# Side-chain substitutions in a minibinder against RimP

The target is RimP, a ribosome maturation factor from Streptococcus pyogenes serotype M2.

Target sequence: MDSQGPIILEKSIKIEEVIKIANTSIIDIVTKTVTPEIKAPYELVDVEYDKMGSDYILSILVDKEGGITVEDTSDLTNIISPLLDTIDPDPFPNQYMLEVSSPGLERPLKTADSLKAAVGSYINVSLYQAIDKVKVFQGDLLAFDGETLTIDYLDKTRHKIVNIPYQAVAKVRMAVKL

Starting binder, 64 residues: RKKEAKLRFKKMLAEIAKEGGNSEEDYERHKRMFLEFIKKYPMYFTEEDLKEMLEEFQEIFKKR

Folding the sequences together gives this model.
Amino acid sequence: MDSQGPIILEKSIKIEEVIKIANTSIIDIVTKTVTPEIKAPYELVDVEYDKMGSDYILSILVDKEGGITVEDTSDLTNIISPLLDTIDPDPFPNQYMLEVSSPGLERPLKTADSLKAAVGSYINVSLYQAIDKVKVFQGDLLAFDGETLTIDYLDKTRHKIVNIPYQAVAKVRMAVKL
Amino acid sequence: RKKEAKLRFKKMLAEIAKEGGNSEEDYERHKRMFLEFIKKYPMYFTEEDLKEMLEEFQEIFKKR
């Protein structure tokens, strides 16, 4: 139920937005804290902090070459849990549950650094606008220099190479060869 | 430090109320001030605190 006047309602801040901003800031603090301690062979993929029913869940998404096992998540939990307890001041205004898990096979590549690390991998790239009538390229990432992606993809039975400006890219994710 | 953060919030609200202004630009500036405060100090405020703080912020605009 809104408490503002009729015209201001469309521009009013909603409590959900305020909570989201606060939670995003908590995510940033956690990410900065755990990143240095998540070392090879593990990779930090993402950090999520959301309310689920009456509980808050802090999800640490990790991966490694060959896949994450239950023993891996248990080992990482034993490293991460005490590390979170050392943050001063305590960043969590509410009690929460810690979950360490993997993102699955098609994880997003949200930063230039993660994309550089994915050179040699099979990826899916979505563009803001089509290049040669194609908005989505899926293929092997041959190179990325910080400005241009080079992708070897199949057009029917022929390998083709496309060079895509990074600023034209809307989304990049890992992909599975079928 | 929660007490200090709440005091800073009250001071910010008092400053916003004192400045006034009815333009869309004035509202957006004050809204940004509120949201940046929340972004800077998330560790001190539960959901209940955030709800109360938002209500106090919104009360300023009911008088305009």
């Amino acid at each position: 139920m809104d408490s503002q006047g009729p015209i201001i309602l469309e521009k009013s801040i909603k409590i959900e937005e305020v909570i989201k901003i606060a939670n995003t800031s908590i995510i940033d603090i956690v990410t900065k804290t755990v990143t240095p301690e998540i070392k090879a062979p593990y990779e930090l993929v993402d950090v999520e902090y959301d309310k689920m029913g009456s509980d808050y869940i802090l999800s640490i998404l990790v991966d490694k070459e060959g896949g994450i096992t239950v023993e891996d998540t248990s080992d990482l939990t034993n490293i991460i849990s005490p590390l979170l307890d050392t943050i001063d001041p305590d960043p969590f205004p509410n009690q929460y549950m810690l979950e360490v898990s993997s993102p699955g096979l098609e994880r997003p590549l949200k930063t230039a650094d993660s994309l550089k690390a994915a050179v040699g991998s099979y990826i899916n790239v979505s563009l803001y606008q089509a290049i040669d009538k194609v908005k989505v390229f899926q293929g092997d990432l041959l190179a990325f220099d910080g400005e241009t992606l080079t992708i070897d993809y199949l057009d029917k039975t022929r390998h083709k190479i496309v060079n895509i400006p990074y600023q034209a890219v809307a989304k990049v994710r890992m992909a599975v060869k079928l | 430090r929660k007490k200090e953060a709440k005091l800073r919030f009250k001071k910010m609200l008092a400053e916003i109320a004192k400045e006034g202004g009815n333009s869309e630009e004035d509202y957006e500036r004050h809204k940004r001030m509120f949201l940046e405060f929340i972004k800077k100090y998330p560790m001190y405020f539960t959901e209940e605190d955030l709800k109360e703080m938002l209500e106090e912020f919104q009360e300023i605009f009911k008088k305009r």

The site centres on a helical stretch of the target that presents I15, V18, I19, I21, A22 and S25. Around it lie a loop containing I13, strand residues K51 and Y56, and a proline-rich loop from P89 to N94. The binder meets this surface with its second and third helices and the loop between them.

Every structure and outcome here is predicted, and nothing is measured. Each variant is compared with the working design, the best one so far.

## K39R

The bottom line on K39R is no predicted change in binding. In the binder's second helix, arginine keeps the lysine's backbone hydrogen bond with target S25 and adds contact with target I21. That contact brings no evident gain, so K39 stays.

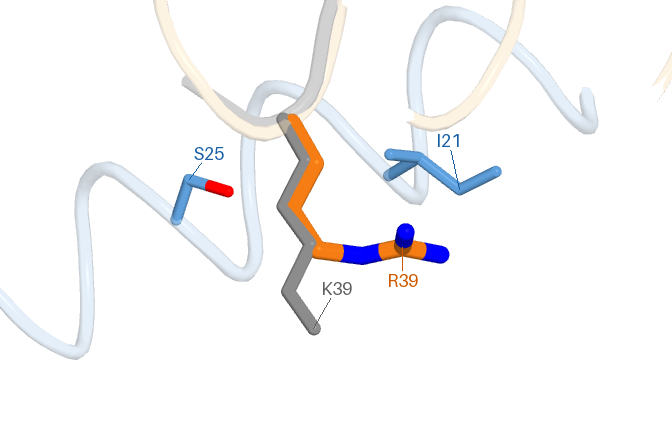
K39R beside target I21 and S25, with the old side chain gray, the new one orange and target residues blue. Each close-up shows one of several predicted models, with close polar atoms joined by dashes; a bond that most other predictions lack is treated as absent in the text.

## E47A

For E47A, the computed consequence is poorer binding. E47, in the binder's third helix, rests on target I19, forms a salt bridge with target K51 and hydrogen-bonds to target Y56. Alanine can supply neither polar interaction, which may explain why the variant has no reliable placement. E47 is retained.

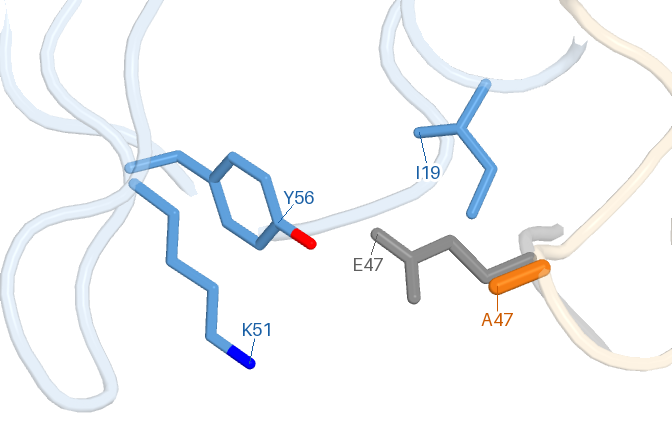
E47A with target I19, K51 and Y56.

## E24R

Here E24R is examined, and predicted binding is essentially unaffected. The second-helix glutamate pairs with target K11, whereas arginine puts a like charge nearby. Tolerance of this reversal suggests that the salt bridge contributes little. The working design is unchanged.

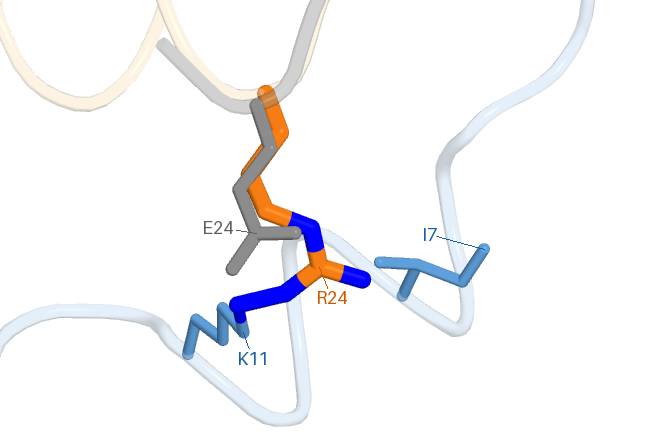
E24R with target I7 and K11.

## F57Y

Judged against the working design, F57Y leaves modelled binding about level. Either ring sits against target I13 from the third helix, and the added hydroxyl finds no partner on the target. F57 stays.

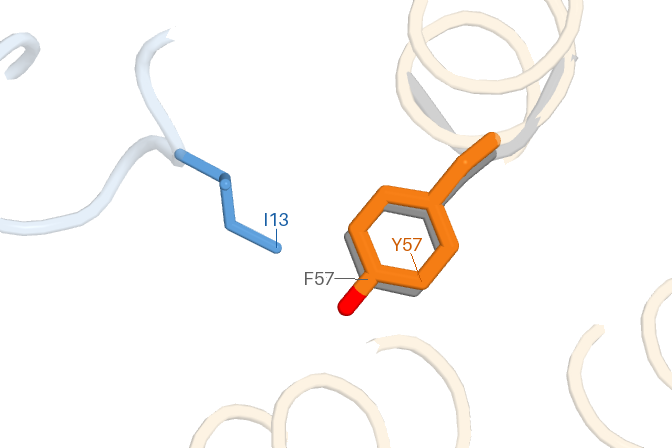
F57Y with target I13.

## M43L and Q58L

The bottom line on M43L with Q58L is weaker predicted binding. In the binder's loop, leucine preserves the methionine's contact with target P91. In the third helix, L58 touches target S12 but cannot make the glutamine's hydrogen bond to the target I13 backbone. Binder Y27 gains a bond to that backbone, while binder P42 loses contact with target I26. The cost cannot be assigned to one substitution, and neither is kept.

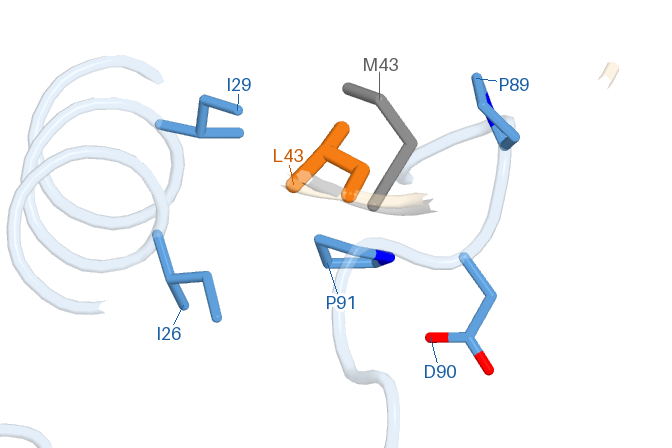
M43L with target I26, I29, P89, D90 and P91.

## Y27W and L50V

For Y27W with L50V, the computed consequence is that binding worsens. Y27, in the second helix, lies against target K11 and hydrogen-bonds to its backbone, while third-helix L50 covers target V18 and I19. Tryptophan removes the hydroxyl and valine shortens the hydrophobic reach. Either could matter, but the pose is too uncertain to tell. Both are dropped.

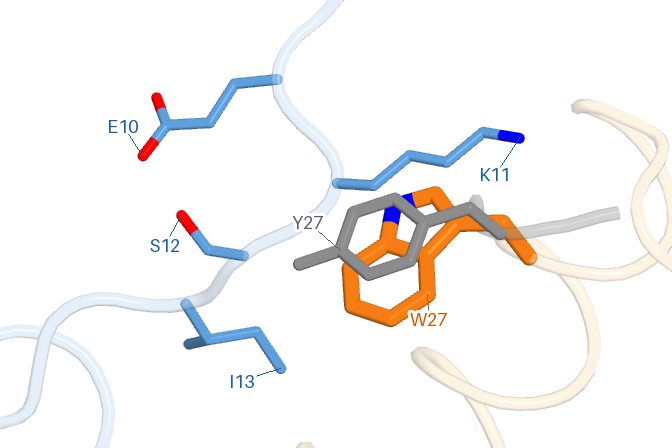
Y27W with target E10, K11, S12 and I13.

## L35W

Here L35W is examined, and it diminishes predicted binding. The second-helix leucine fits against target I13 and I21. The variant has no dependable pose, possibly because a rigid indole is too bulky for that space. L35 remains.

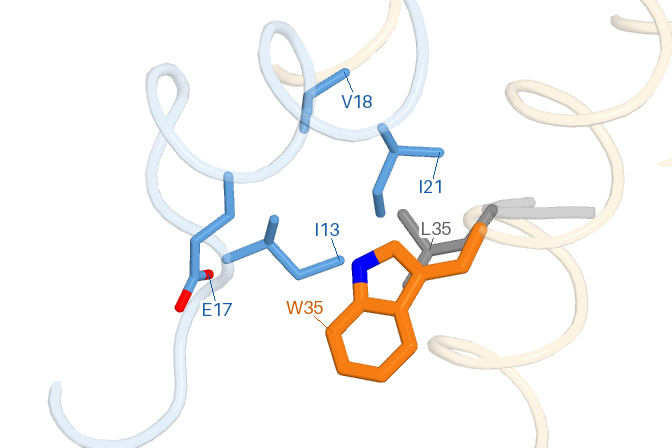
L35W with target I13, E17, V18 and I21.

## I38F and K39Q

Compared with the working design, I38F with K39Q gives poorer modelled binding. Binder I38 sits on target V18 and A22, and its neighbour K39 makes the backbone hydrogen bond with target S25. Phenylalanine might crowd the helical contact, but no clear pose emerges and the glutamine's share is unknown. Neither is carried forward.

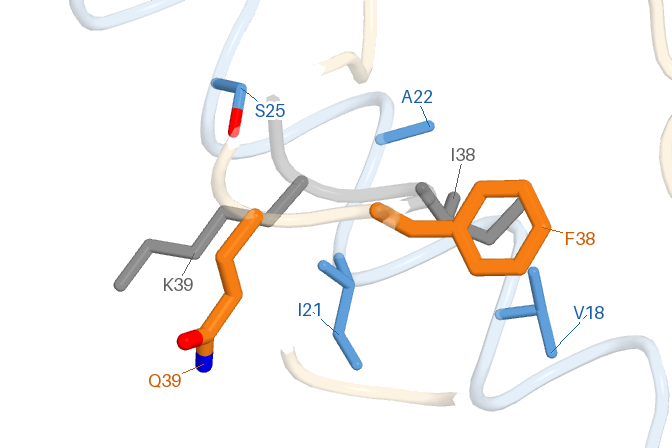
I38F and K39Q with target V18, I21, A22 and S25.

## T46N

The bottom line on T46N is improved predicted binding. This binder loop position only grazes target P93 and N94, before and after, so the contacts do not explain the gain. Asparagine may suit the turn into the third helix, though that is conjecture. T46N enters the working design.

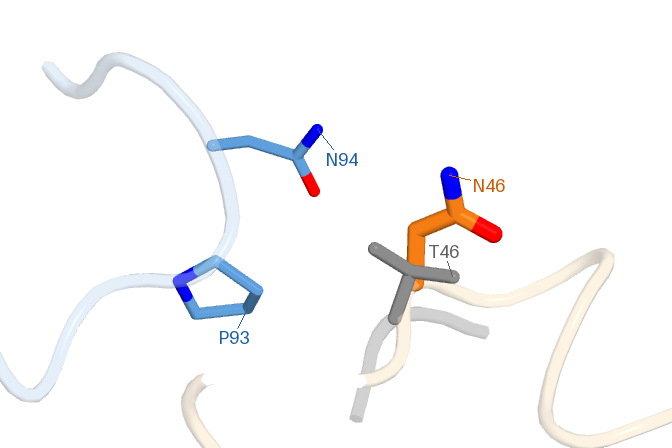
T46N with target P93 and N94.

## E47L

For E47L, the computed consequence is much weaker binding. Leucine could in principle cover target I19, but it cannot replace the glutamate's salt bridge to target K51 or hydrogen bond to target Y56. As with alanine, the placement becomes uncertain, suggesting that hydrophobic bulk is no substitute for the acid. E47 stays.

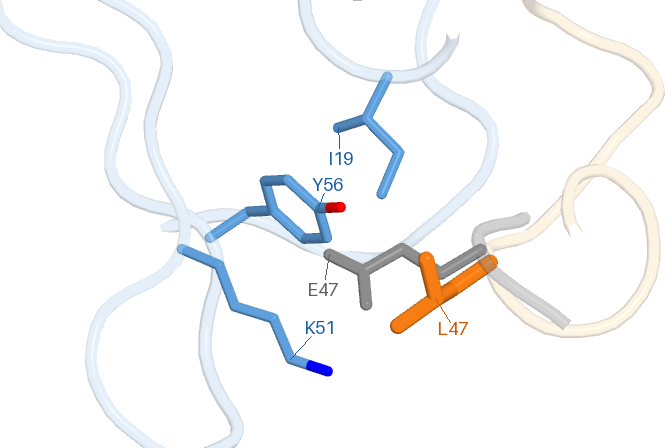
E47L, laid onto the earlier design's pose, with target I19, K51 and Y56.

## I38V and E47Y

Here I38V and E47Y are examined together, and predicted binding falls. Valine keeps the isoleucine's contacts with target V18 and A22. Tyrosine lies against target I19, N23, K51 and Y56 and hydrogen-bonds to target N23 and D50, but the salt bridge and the bond to Y56 disappear. Losing the acid is a plausible cause, although the smaller valine may contribute. Both are set aside.

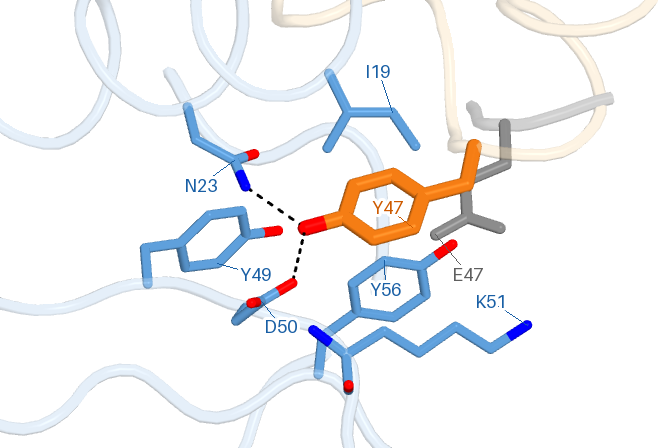
E47Y with target I19, N23, Y49, D50, K51 and Y56.

## K39Y

Judged against the working design, K39Y confers a large gain in predicted binding. The lysine at this stage touches target I21 and makes the backbone hydrogen bond with target S25. Tyrosine keeps both, extends the packing to target T24 and S25, and hydrogen-bonds to target D28. Since arginine made little difference, the benefit probably comes from a flat ring lying along the helix with a hydroxyl that reaches the aspartate. K39Y joins T46N in the working design.

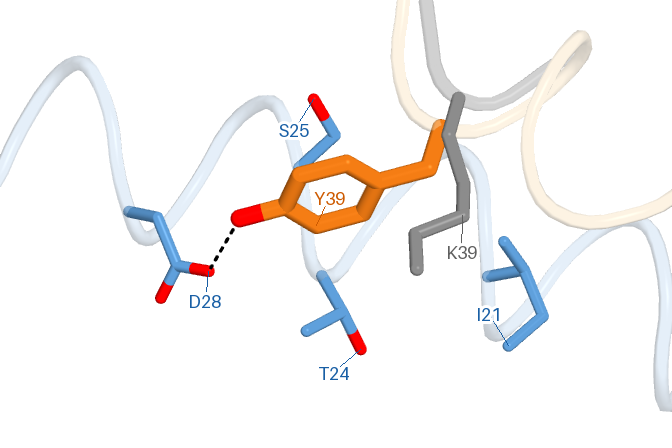
K39Y with target I21, T24, S25 and D28.

## E47I

The bottom line on E47I is a steep drop in modelled binding. Isoleucine still touches target I19, but the polar links to target K51 and Y56 are gone. Binder Y27 also loses the hydrogen bond it now makes to the target I13 backbone. Nonpolar contact alone again appears insufficient at position 47, and the glutamate stays.

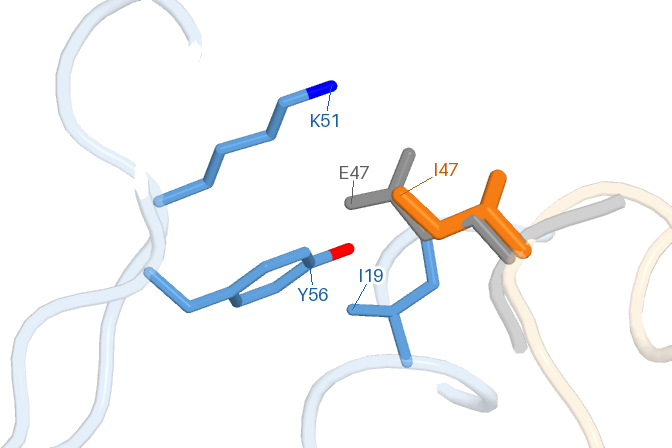
E47I with target I19, K51 and Y56.

## K31H and L54E

For K31H with L54E, the computed consequence is far poorer binding. K31, in the second helix, leans on target I13, and third-helix L54 nestles among target I13, K14, I15 and V18. The variant cannot be placed reliably. Burying a carboxylate in that largely hydrophobic patch is a likely penalty, but the histidine's effect is not separated from it. Neither is kept.

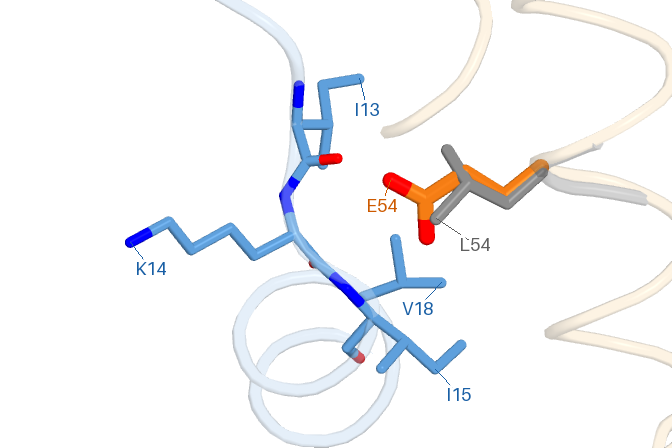
L54E, laid onto the earlier design's pose, with target I13, K14, I15 and V18.

## Y27F and E47D

Here Y27F and E47D are examined together, and predicted binding is enhanced. Phenylalanine gives up the tyrosine's hydrogen bond to the target I13 backbone and rests on target S12. Aspartate preserves the glutamate's interactions with target I19, K51 and Y56, and adds packing on Y56 and a backbone hydrogen bond with target N94.

Elsewhere, binder K31 gains a salt bridge with target E17, binder M43 reaches target P89, and binder L35 trades target I13 for V18. The salt bridge between binder E24 and target K11 is lost. The shorter acid may let the binder settle closer, but neither substitution can be credited alone. Both enter the working design.

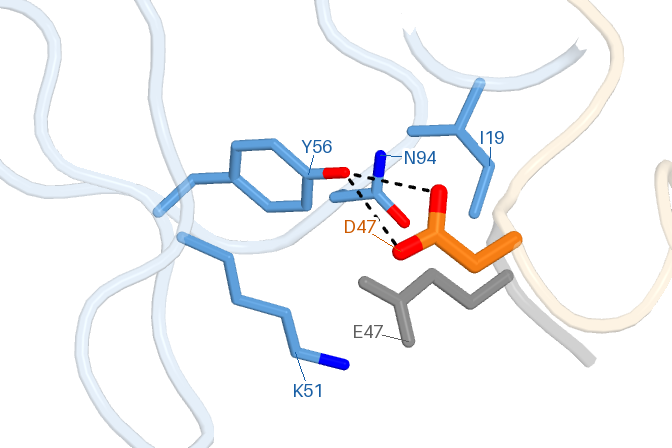
E47D with target I19, K51, Y56 and N94.

## N46D and F61Y

Against the working design, N46D with F61Y makes little difference to computed binding. Aspartate touches target P93, as the asparagine now does. Near the end of the third helix, Y61 reaches target K11, where phenylalanine had no consistent contact. The pair offers no net benefit and is not adopted.

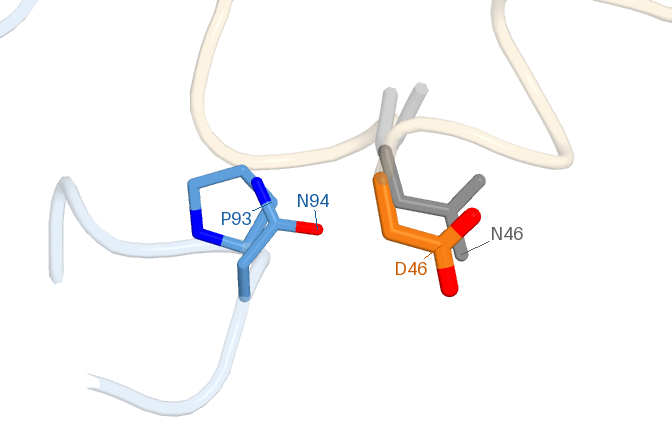
N46D with target P93 and N94.

## The final design

The best design carries Y27F, K39Y, T46N and E47D. Its predicted binding is far better than that of the starting binder, and its interface is modelled with confidence.

Final sequence: RKKEAKLRFKKMLAEIAKEGGNSEEDFERHKRMFLEFIYKYPMYFNDEDLKEMLEEFQEIFKKR

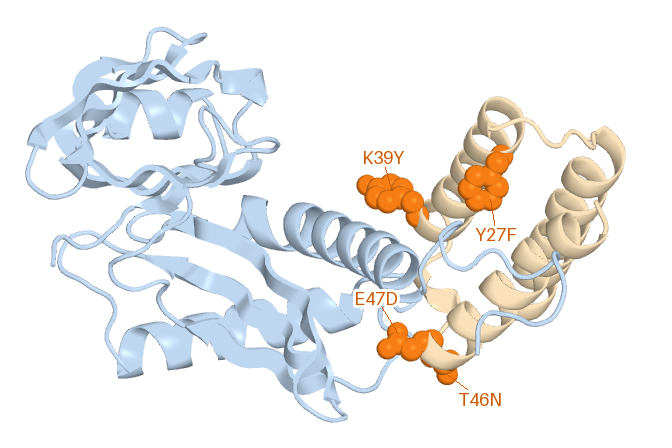
The final complex, with the target pale blue, the binder pale orange and side chains that differ from the start as orange spheres.

## What this target wants from a binder

The predictions favor a hydrophobic core with polar anchors on either side. Binder F34, L35, I38, L50, L54 and F57 cover target I13, I15, V18, I19, I21 and A22, while binder P42 and M43 continue the packing toward the proline-rich loop.

They favor an acid at binder position 47, facing target K51 and Y56, with aspartate in the best design alongside F27. Tyrosine is preferred at position 39, where it spans the target helix to reach D28. Asparagine is preferred over threonine at position 46, for reasons the contacts leave open. Positions 24 and 57 tolerate the substitutions tried.

The changes to avoid are loss of the acid at 47 and tryptophan at 35. Phenylalanine at 38, valine at 50 and glutamate at 54 also look unfavorable, although each appears only in a paired substitution. Extra contacts alone do not ensure stronger predicted binding, so a new side chain should match the shape and polarity of the surface it meets.